A small helical protein that sets out to recognize this target, a proteinase inhibitor from bdelloid rotifers, faces a surface made mostly of loops. Acidic and basic side chains lie among threonines, exposed backbone and a few nonpolar groups. Any polar group the binder covers gives up its water and needs a partner in return.

The target sequence is MPTSTTKTCWPELVGKTGDEAVQLIKEESGLSKVHVCGPGSRTTRDIDDERVRVYVDENNQVTTEPSVG

The 84-residue starting binder is SSSKNEAEIANLKDEAEYLIDTIEETDDAAEAKKAIKILKNKVKILKKLSKAALKEIKKKFKKAKKKVGDELEDEAKDVEAILS

Predicted structure:
């Protein structure tokens, strides 16, 4: 059983829409920097411990489990 | 055709490399601890997406692990286990 008080990864959101995932992550984490990354998009080579990138396919469905970074 | 999420894999690989660079170069143990925790999640994800990318990250992490202090040994071992 996890005993952590801070969630940093959301494997259960794979397959949800990007909008659903963003909403749930914001609600659960309190983070504001939660962004959808479209298919084929290249992102900056950096890390932000208060940010979550949500990768979606052409059907706006989450492909990769979101994680802080 | 069936290139998996090439851009996603490249993005995650860039993130992992940035994190490993941070771990190797920082003098701040808190910064290193934060980076290792984030790296653990990124390598778990990358492992599901690309064994080739994971193998490249494994080589890079082995060099950076030499800089990890005793306080972060458990976190570094977790990352190593994922990379195995």
């Amino acid at each position: 059983m996890p005993t952590s008080t801070t969630k940093t990864c959301w494997p259960e959101l794979v397959g949800k829409t990007g909008d659903e995932a963003v909403q749930l992550i914001k609600e659960e984490s309190g983070l504001s920097k939660v962004h959808v990354c479209g298919p084929g998009s290249r992102t900056t080579r950096d890390i932000d411990d208060e940010r979550v990138r949500v990768y979606v396919d052409e059907n706006n469905q989450v492909t990769t489990e979101p994680s802080v970074g | 055709s069936s290139s998996k999420n090439e851009a996603e894999i490249a993005n995650l690989k860039d993130e992992a490399e940035y994190l490993i660079d941070t771990i190797e170069e920082t003098d701040d143990a808190a910064e290193a601890k934060k980076a290792i925790k984030i790296l653990k999640n990124k390598v778990k994800i990358l492992k599901k997406l690309s064994k080739a990318a994971l193998k490249e990250i494994k080589k890079k992490f082995k060099k950076a692990k030499k800089k990890v202090g005793d306080e972060l040994e458990d976190e570094a071992k977790d990352v190593e286990a994922i990379l195995s």

All structures and binding outcomes here are predictions, with no affinity measurements behind them.

The binder presents two helices. On the first, Asn11 hydrogen-bonds to the target's Ser41–Thr43 loop, while acidic residues pair with target Arg42, Arg45 and Arg53. The second reaches target Asp49, Glu65 and Ser67. Mutations are always in the binder, and each mutant is compared with the baseline, the best design up to that point.

Leu49→Phe, in the second helix, is predicted to weaken binding greatly. The leucine only grazes target Thr64, and with phenylalanine no reliable bound arrangement emerges. A rigid ring may not fit here, though so light a contact explains little. The baseline stands.

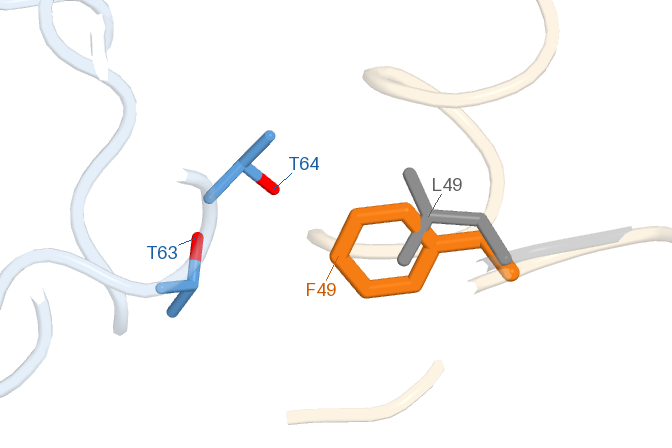
Leu49→Phe is overlaid on the earlier pose near target Thr63 and Thr64, with the old side chain gray, the new one orange and target residues blue. In every panel, a dashed line is a polar contact in that particular model; the text counts only contacts that most of the models share.

Together, Glu8→Leu, Asn11→Glu and Ile38→Lys are predicted to weaken binding sharply and are discarded. Glu8 hydrogen-bonds to target Thr63 and Thr64, Asn11 to the target's loop backbone, and Ile38 rests against target Asp49. The mutant has no dependable pose. Leucine cannot form side-chain hydrogen bonds and glutamate lacks asparagine's donor, so either could contribute.

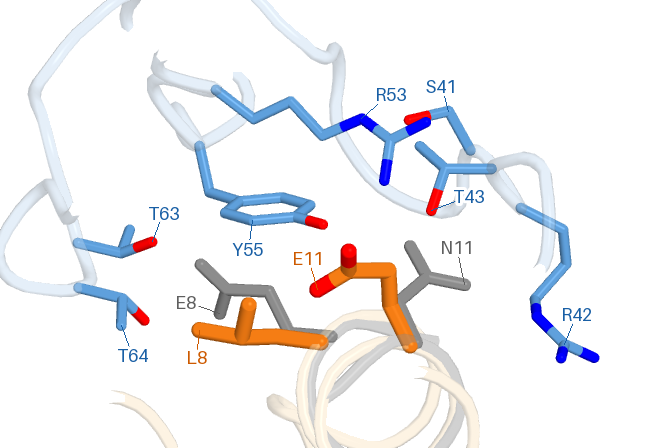
Asn11→Glu and Glu8→Leu are overlaid on the earlier pose beside target Ser41, Thr43, Tyr55 and Thr63.

Much weaker binding is predicted for Glu15→Phe, Glu17→Ile and Leu19→Arg, which are not kept. The two glutamates pair with target Arg53 and Arg45, and Leu19 touches target Ile47. The mutant docks differently, with Phe15 near target Val36 and Pro39, Arg19 paired with target Glu58, and Ile17 out of contact. These new partners apparently do not repay the loss of the original arrangement.

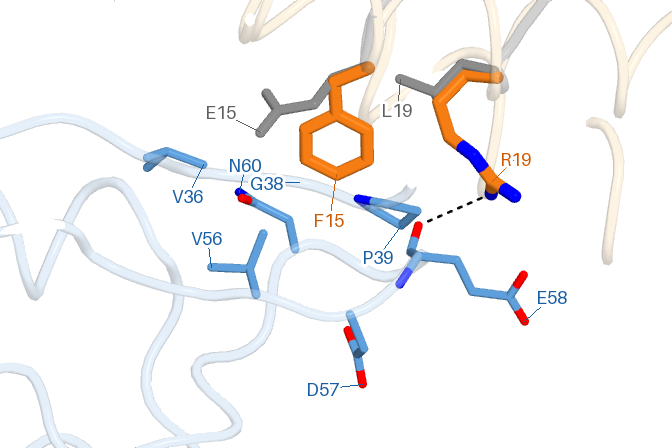
Glu15→Phe and Leu19→Arg are shown near target Val36, Pro39 and Glu58, with the old binder laid onto the new pose.

Glu8→Gln with Ala29→Leu and Ile36→Leu is also predicted to weaken binding greatly, leaving the baseline unchanged. Of the original residues, only Glu8 holds a steady contact with the target, and the mutant cannot be placed with confidence. Glutamine can still form hydrogen bonds, so the cause may just as well lie in the binder's own packing.

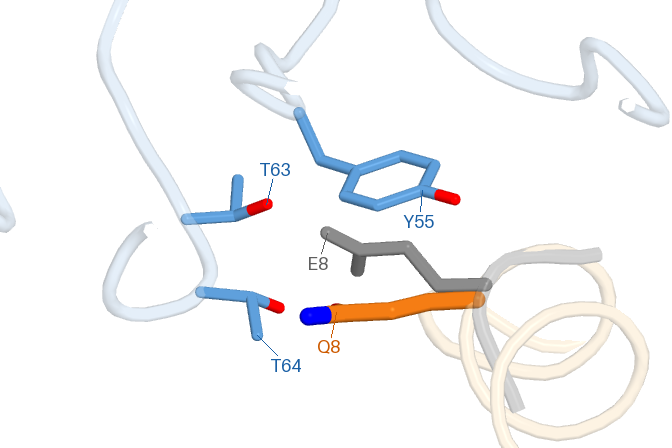
Glu8→Gln is overlaid on the earlier pose beside target Tyr55, Thr63 and Thr64.

Asn5→Leu, Thr22→Val and Leu54→Ala are predicted to strengthen binding, and this mutant becomes the baseline. Thr22, in the first helix, has no lasting target contact, whereas valine packs against target Ile47. Replacing a hydroxyl with a methyl preserves shape and suits a hydrocarbon neighbor. That is a plausible source of the gain, although positions 5 and 54, both without steady contacts, could act indirectly.

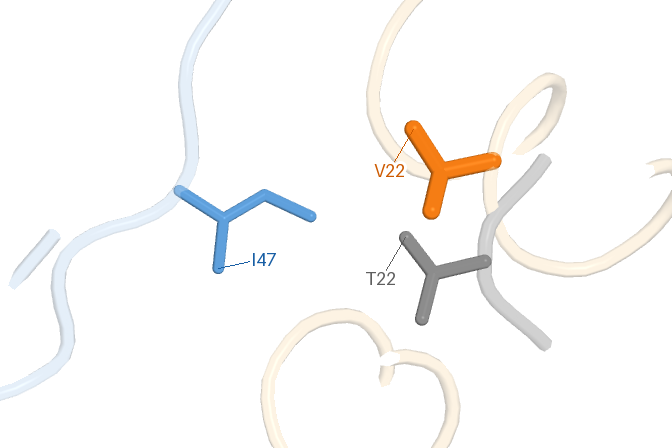
Thr22→Val is shown beside target Ile47.

The combination of Leu19→Ile, Glu31→Asn and Ala35→Val is predicted to weaken binding severely and is dropped. All three original residues lie by target Ile47, Leu19 packed against it and the others just brushing it. No trustworthy pose remains. Isoleucine and valine branch close to the backbone, which may crowd this patch or strain the helices.

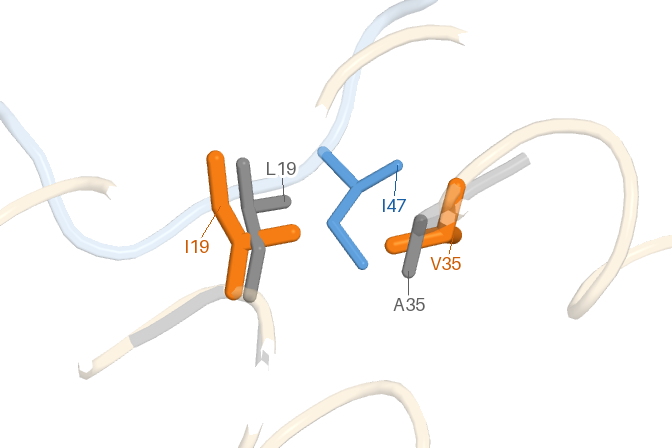
Leu19→Ile and Ala35→Val are overlaid on the earlier pose around target Ile47.

With Lys4→Ala, Glu8→Asn and Tyr18→Phe, binding is predicted to strengthen, and all three mutations are carried forward. Ala4 trades lysine's salt bridges to target Asp57 and Glu58 for packing on target Pro39 and Asp57. Where Glu8 engages target Thr64, the shorter Asn8 lies against target Tyr55 and hydrogen-bonds to Thr63 and the Val56 backbone. Phe18 keeps the tyrosine's contacts with target Arg45 and Asp46. Short side chains may seat the helix more closely, but the credit is shared.

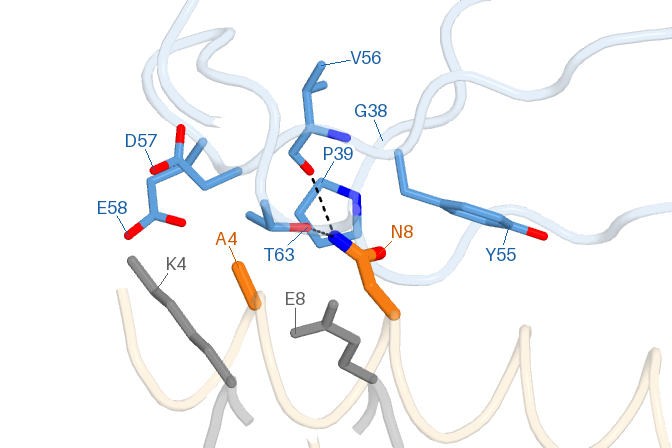
Glu8→Asn and Lys4→Ala are shown among target Pro39, Tyr55, Val56, Asp57 and Thr63.

Ala4→Val, Asp21→Glu and Ala35→Ser are predicted to weaken binding markedly, so the baseline holds. Ala4 sits against target Pro39 and Asp57, Asp21 pairs with target Arg45, and Ala35 skirts target Ile47. Each mutation adds a little bulk, and the mutant finds no convincing pose. Crowding is possible, but its location is unresolved.

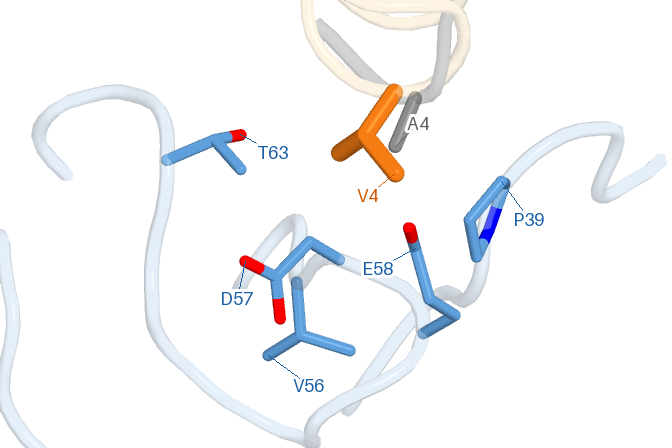
Ala4→Val is overlaid on the earlier pose near target Pro39 and Asp57.

A large predicted weakening follows Asp21→Lys, Glu31→Asp and Lys42→Arg, and none is retained. Lys21 forfeits the salt bridge to target Arg45, and the shortened Asp31 hardly reaches target Ile47. Arg42 in the binder keeps the hydrogen bond to target Ser67 and adds one to the Val68 backbone. Charge reversal near an arginine is a reasonable suspect.

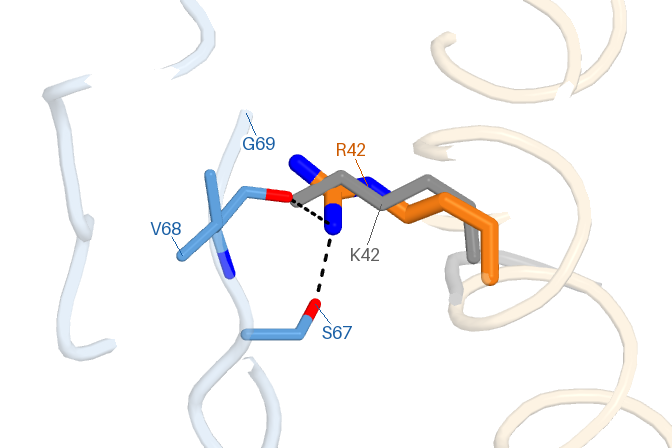
Lys42→Arg is shown beside target Ser67, Val68 and Gly69.

Leu5→Asn, Asn8→Ala and Lys34→Met are set aside, being predicted to weaken binding greatly. Ala8 touches target Thr64 but cannot reproduce asparagine's hydrogen bonds to target Val56 and Thr63. Position 5 loses its faint contacts, while Met34 packs on target Ile47 and Asp49 as lysine does. Binder Ala4 and Asn11 also lose contacts, suggesting that the start of the first helix comes loose.

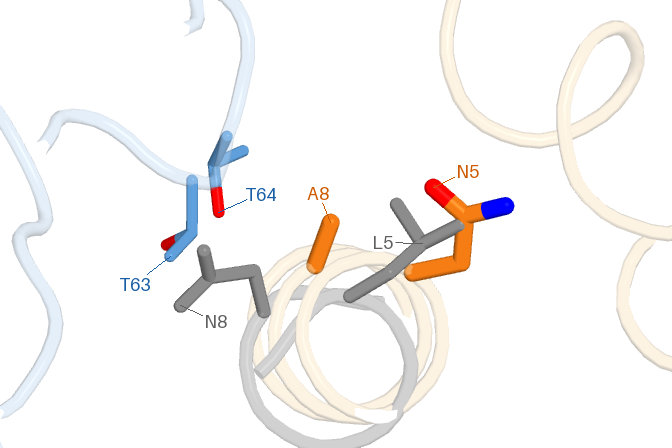
Asn8→Ala and Leu5→Asn are shown near target Thr63 and Thr64, with the old binder laid onto the new pose.

Introducing Asn11→Phe, Phe18→Trp and Lys48→Tyr is predicted to weaken binding substantially, and the baseline stays. Phe11 still meets target Tyr55 but loses the hydrogen bond to the target's Ser41 backbone, and Tyr48 gives up the salt bridge to target Glu65. Trp18 extends its packing to target Ile47, yet the added aromatic surface seems a poor exchange for those polar interactions.

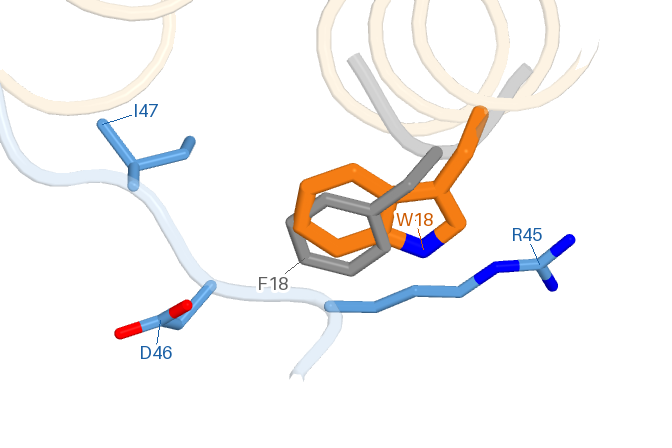
Phe18→Trp is shown against target Arg45, Asp46 and Ile47.

For Ser1→Gly, Asn8→Glu and Lys42→Ala, binding is predicted to weaken steeply, and the mutant is abandoned. The original residues hydrogen-bond to the target at Glu58, at Val56 and Thr63, and at Ser67, respectively. No credible pose survives their replacement. Glutamate occupies position 8 in the well-defined starting complex, so it cannot simply be incompatible with the site.

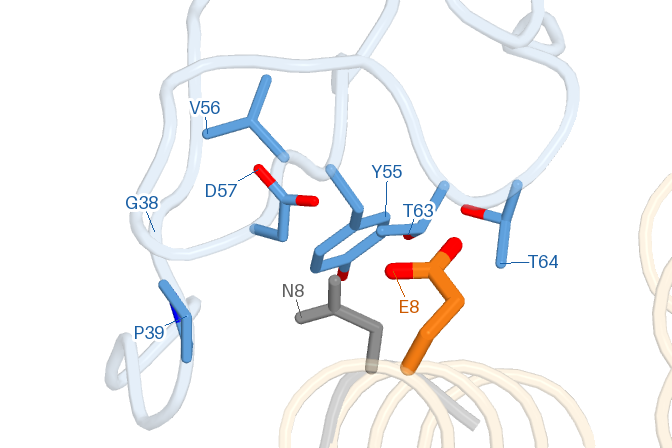
Asn8→Glu is overlaid on the earlier pose near target Tyr55, Val56, Asp57 and Thr63.

Asn8→Ser alone is predicted to leave binding essentially unchanged, and asparagine stays in the baseline. Serine keeps the hydrogen bond to target Thr63 and the packing on target Tyr55, adding a contact with Thr64 but losing the bond to the Val56 backbone. That backbone bond therefore appears dispensable when another short polar group fills the space.

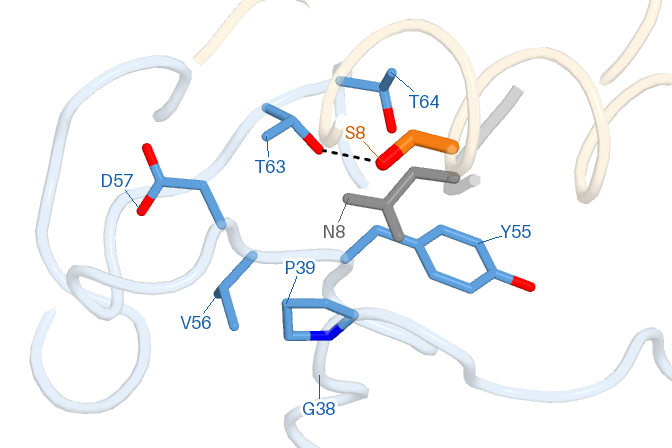
Asn8→Ser is shown among target Tyr55, Val56, Thr63 and Thr64.

Asp14→Gln, Ala35→Lys and Ile38→Lys are predicted to weaken binding drastically and go no further. Asp14 pairs with target Arg45, Ala35 borders target Ile47, and Ile38 packs on target Asp49 and Gly69. The mutant's placement is uncertain. Nearby target aspartates might seem to invite lysines, but any attraction presumably fails to offset the lost salt bridge or altered packing.

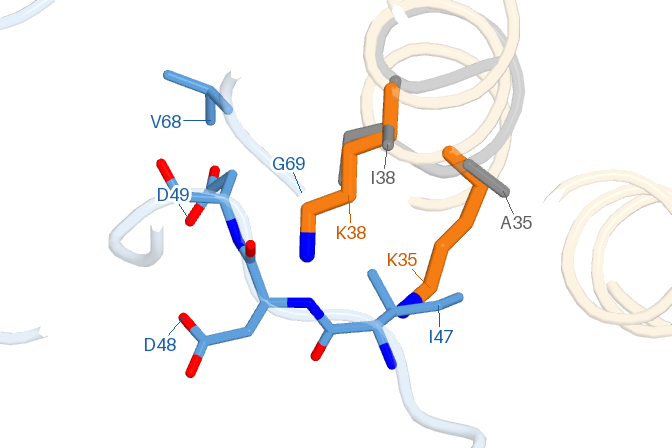
Ile38→Lys and Ala35→Lys are overlaid on the earlier pose near target Ile47, Asp49 and Gly69.

The single mutation Leu12→Ile is predicted to strengthen binding and enters the baseline. Leucine at this first-helix position makes no steady target contact, whereas isoleucine packs against target Tyr55 and Thr64. Since the two are isomers, the gain most likely comes from shape, with the earlier branch placing hydrocarbon where the target can meet it.

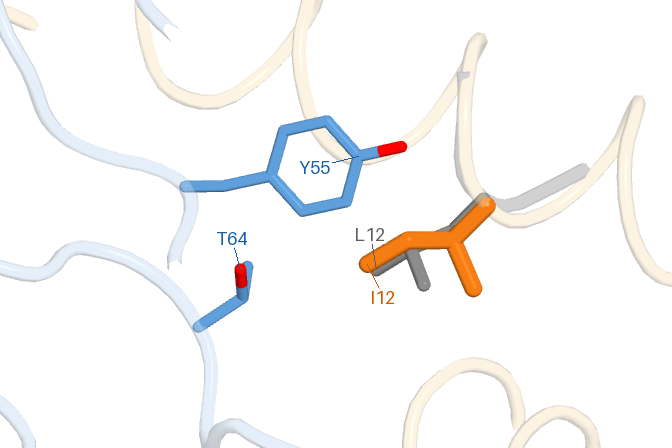
Leu12→Ile is shown beside target Tyr55 and Thr64.

Glu15→Leu, Lys42→Tyr and Lys44→Arg are predicted to weaken binding heavily and are not adopted. Glu15 pairs with target Arg53 and hydrogen-bonds to target Tyr55, Lys42 bonds to target Ser67, and Lys44 only skims target Glu65. The mutant yields no reliable complex. As with phenylalanine earlier, a nonpolar residue at position 15 cannot satisfy the arginine, though neither mutation is tested alone.

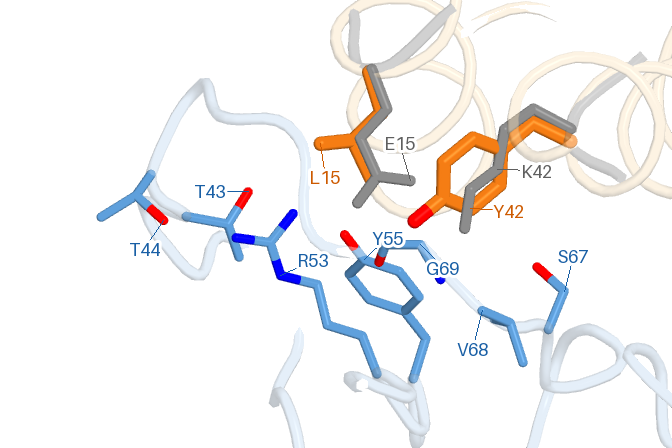
Glu15→Leu and Lys42→Tyr are overlaid on the earlier pose near target Arg53, Tyr55 and Ser67.

Binding is predicted to weaken greatly with Glu17→Ile, Asp21→Pro and Ile45→Arg, so the baseline remains. Positions 17 and 21 lose their light contact with target Arg45. The binder's new Arg45 turns isoleucine's packing on target Glu65 into a salt bridge and touches target Cys9. However, the pose shifts and Ala4 and Leu5 lose their contacts. Proline, lacking a backbone NH, may also distort the first helix.

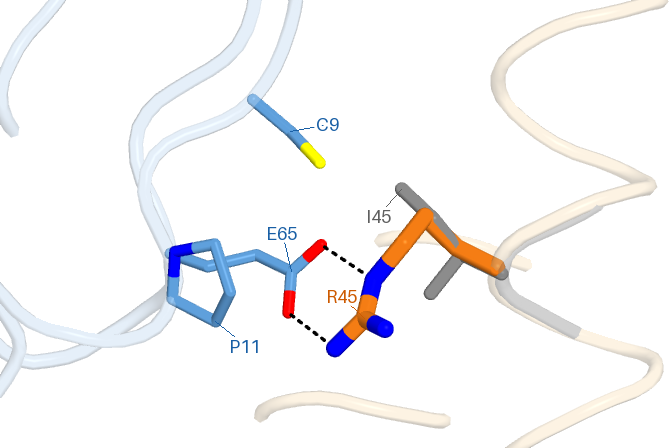
Ile45→Arg is shown near target Cys9, Pro11 and Glu65, with the old binder laid onto the new pose.

Asp14→Asn, Phe18→Leu and Ala35→Asn are predicted to weaken binding by a wide margin and are left out. Asn14 loses aspartate's salt bridge to target Arg45. Leu18 preserves the ring's contacts and adds target Ile47, while Asn35, like alanine, scarcely touches that residue. The missing charge is a plausible cause, although binder Glu31 and Lys34 also slip off Ile47.

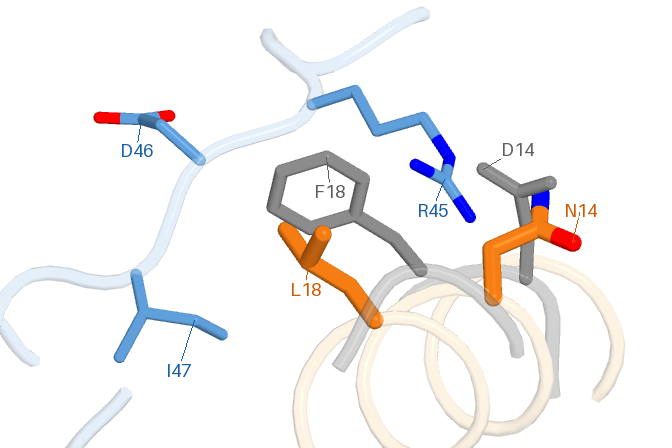
Phe18→Leu and Asp14→Asn are shown beside target Arg45, Asp46 and Ile47.

The best design overall is the Leu12→Ile mutant, which also carries Lys4→Ala, Asn5→Leu, Glu8→Asn, Tyr18→Phe, Thr22→Val and Leu54→Ala. It has a confidently modelled interface and is predicted to bind far more strongly than the starting binder.

Its sequence is SSSALEANIANIKDEAEFLIDVIEETDDAAEAKKAIKILKNKVKILKKLSKAAAKEIKKKFKKAKKKVGDELEDEAKDVEAILS

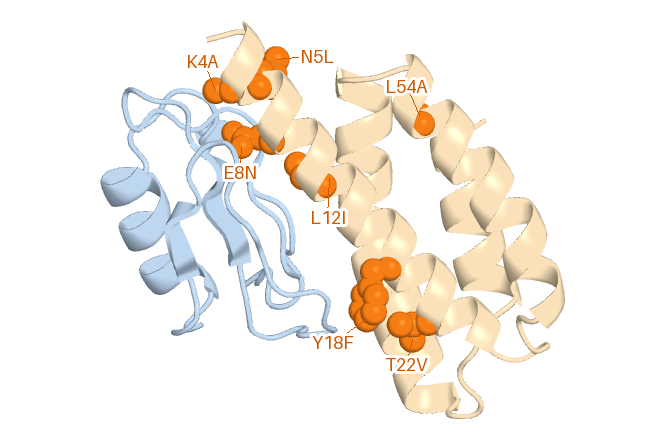
The final complex is shown with the target pale blue, the binder pale orange and side chains that differ from the start as orange spheres.

The predictions favor a first helix that fits closely around target Tyr55. This means alanine at binder position 4, asparagine or serine at 8 to bond with target Thr63, asparagine at 11 for the target's Ser41 backbone, and isoleucine at 12. Further along, they favor Asp14 and Glu15 opposite target Arg45 and Arg53, an aromatic ring at 18, and valine at 22 against target Ile47. The second helix contributes packing through Glu31, Lys34, Ile38, Ile45 and Leu49, hydrogen bonds through Asn41 and Lys42, and a salt bridge from Lys48 to target Glu65.

The predictions disfavor phenylalanine at 49 and combinations that remove acids facing the target's arginines, enlarge Ala4 or Ala35, or exchange polar partners for nonpolar bulk. Only the effects at positions 8, 12 and 49 are isolated by single mutations, so the other preferences remain inferences.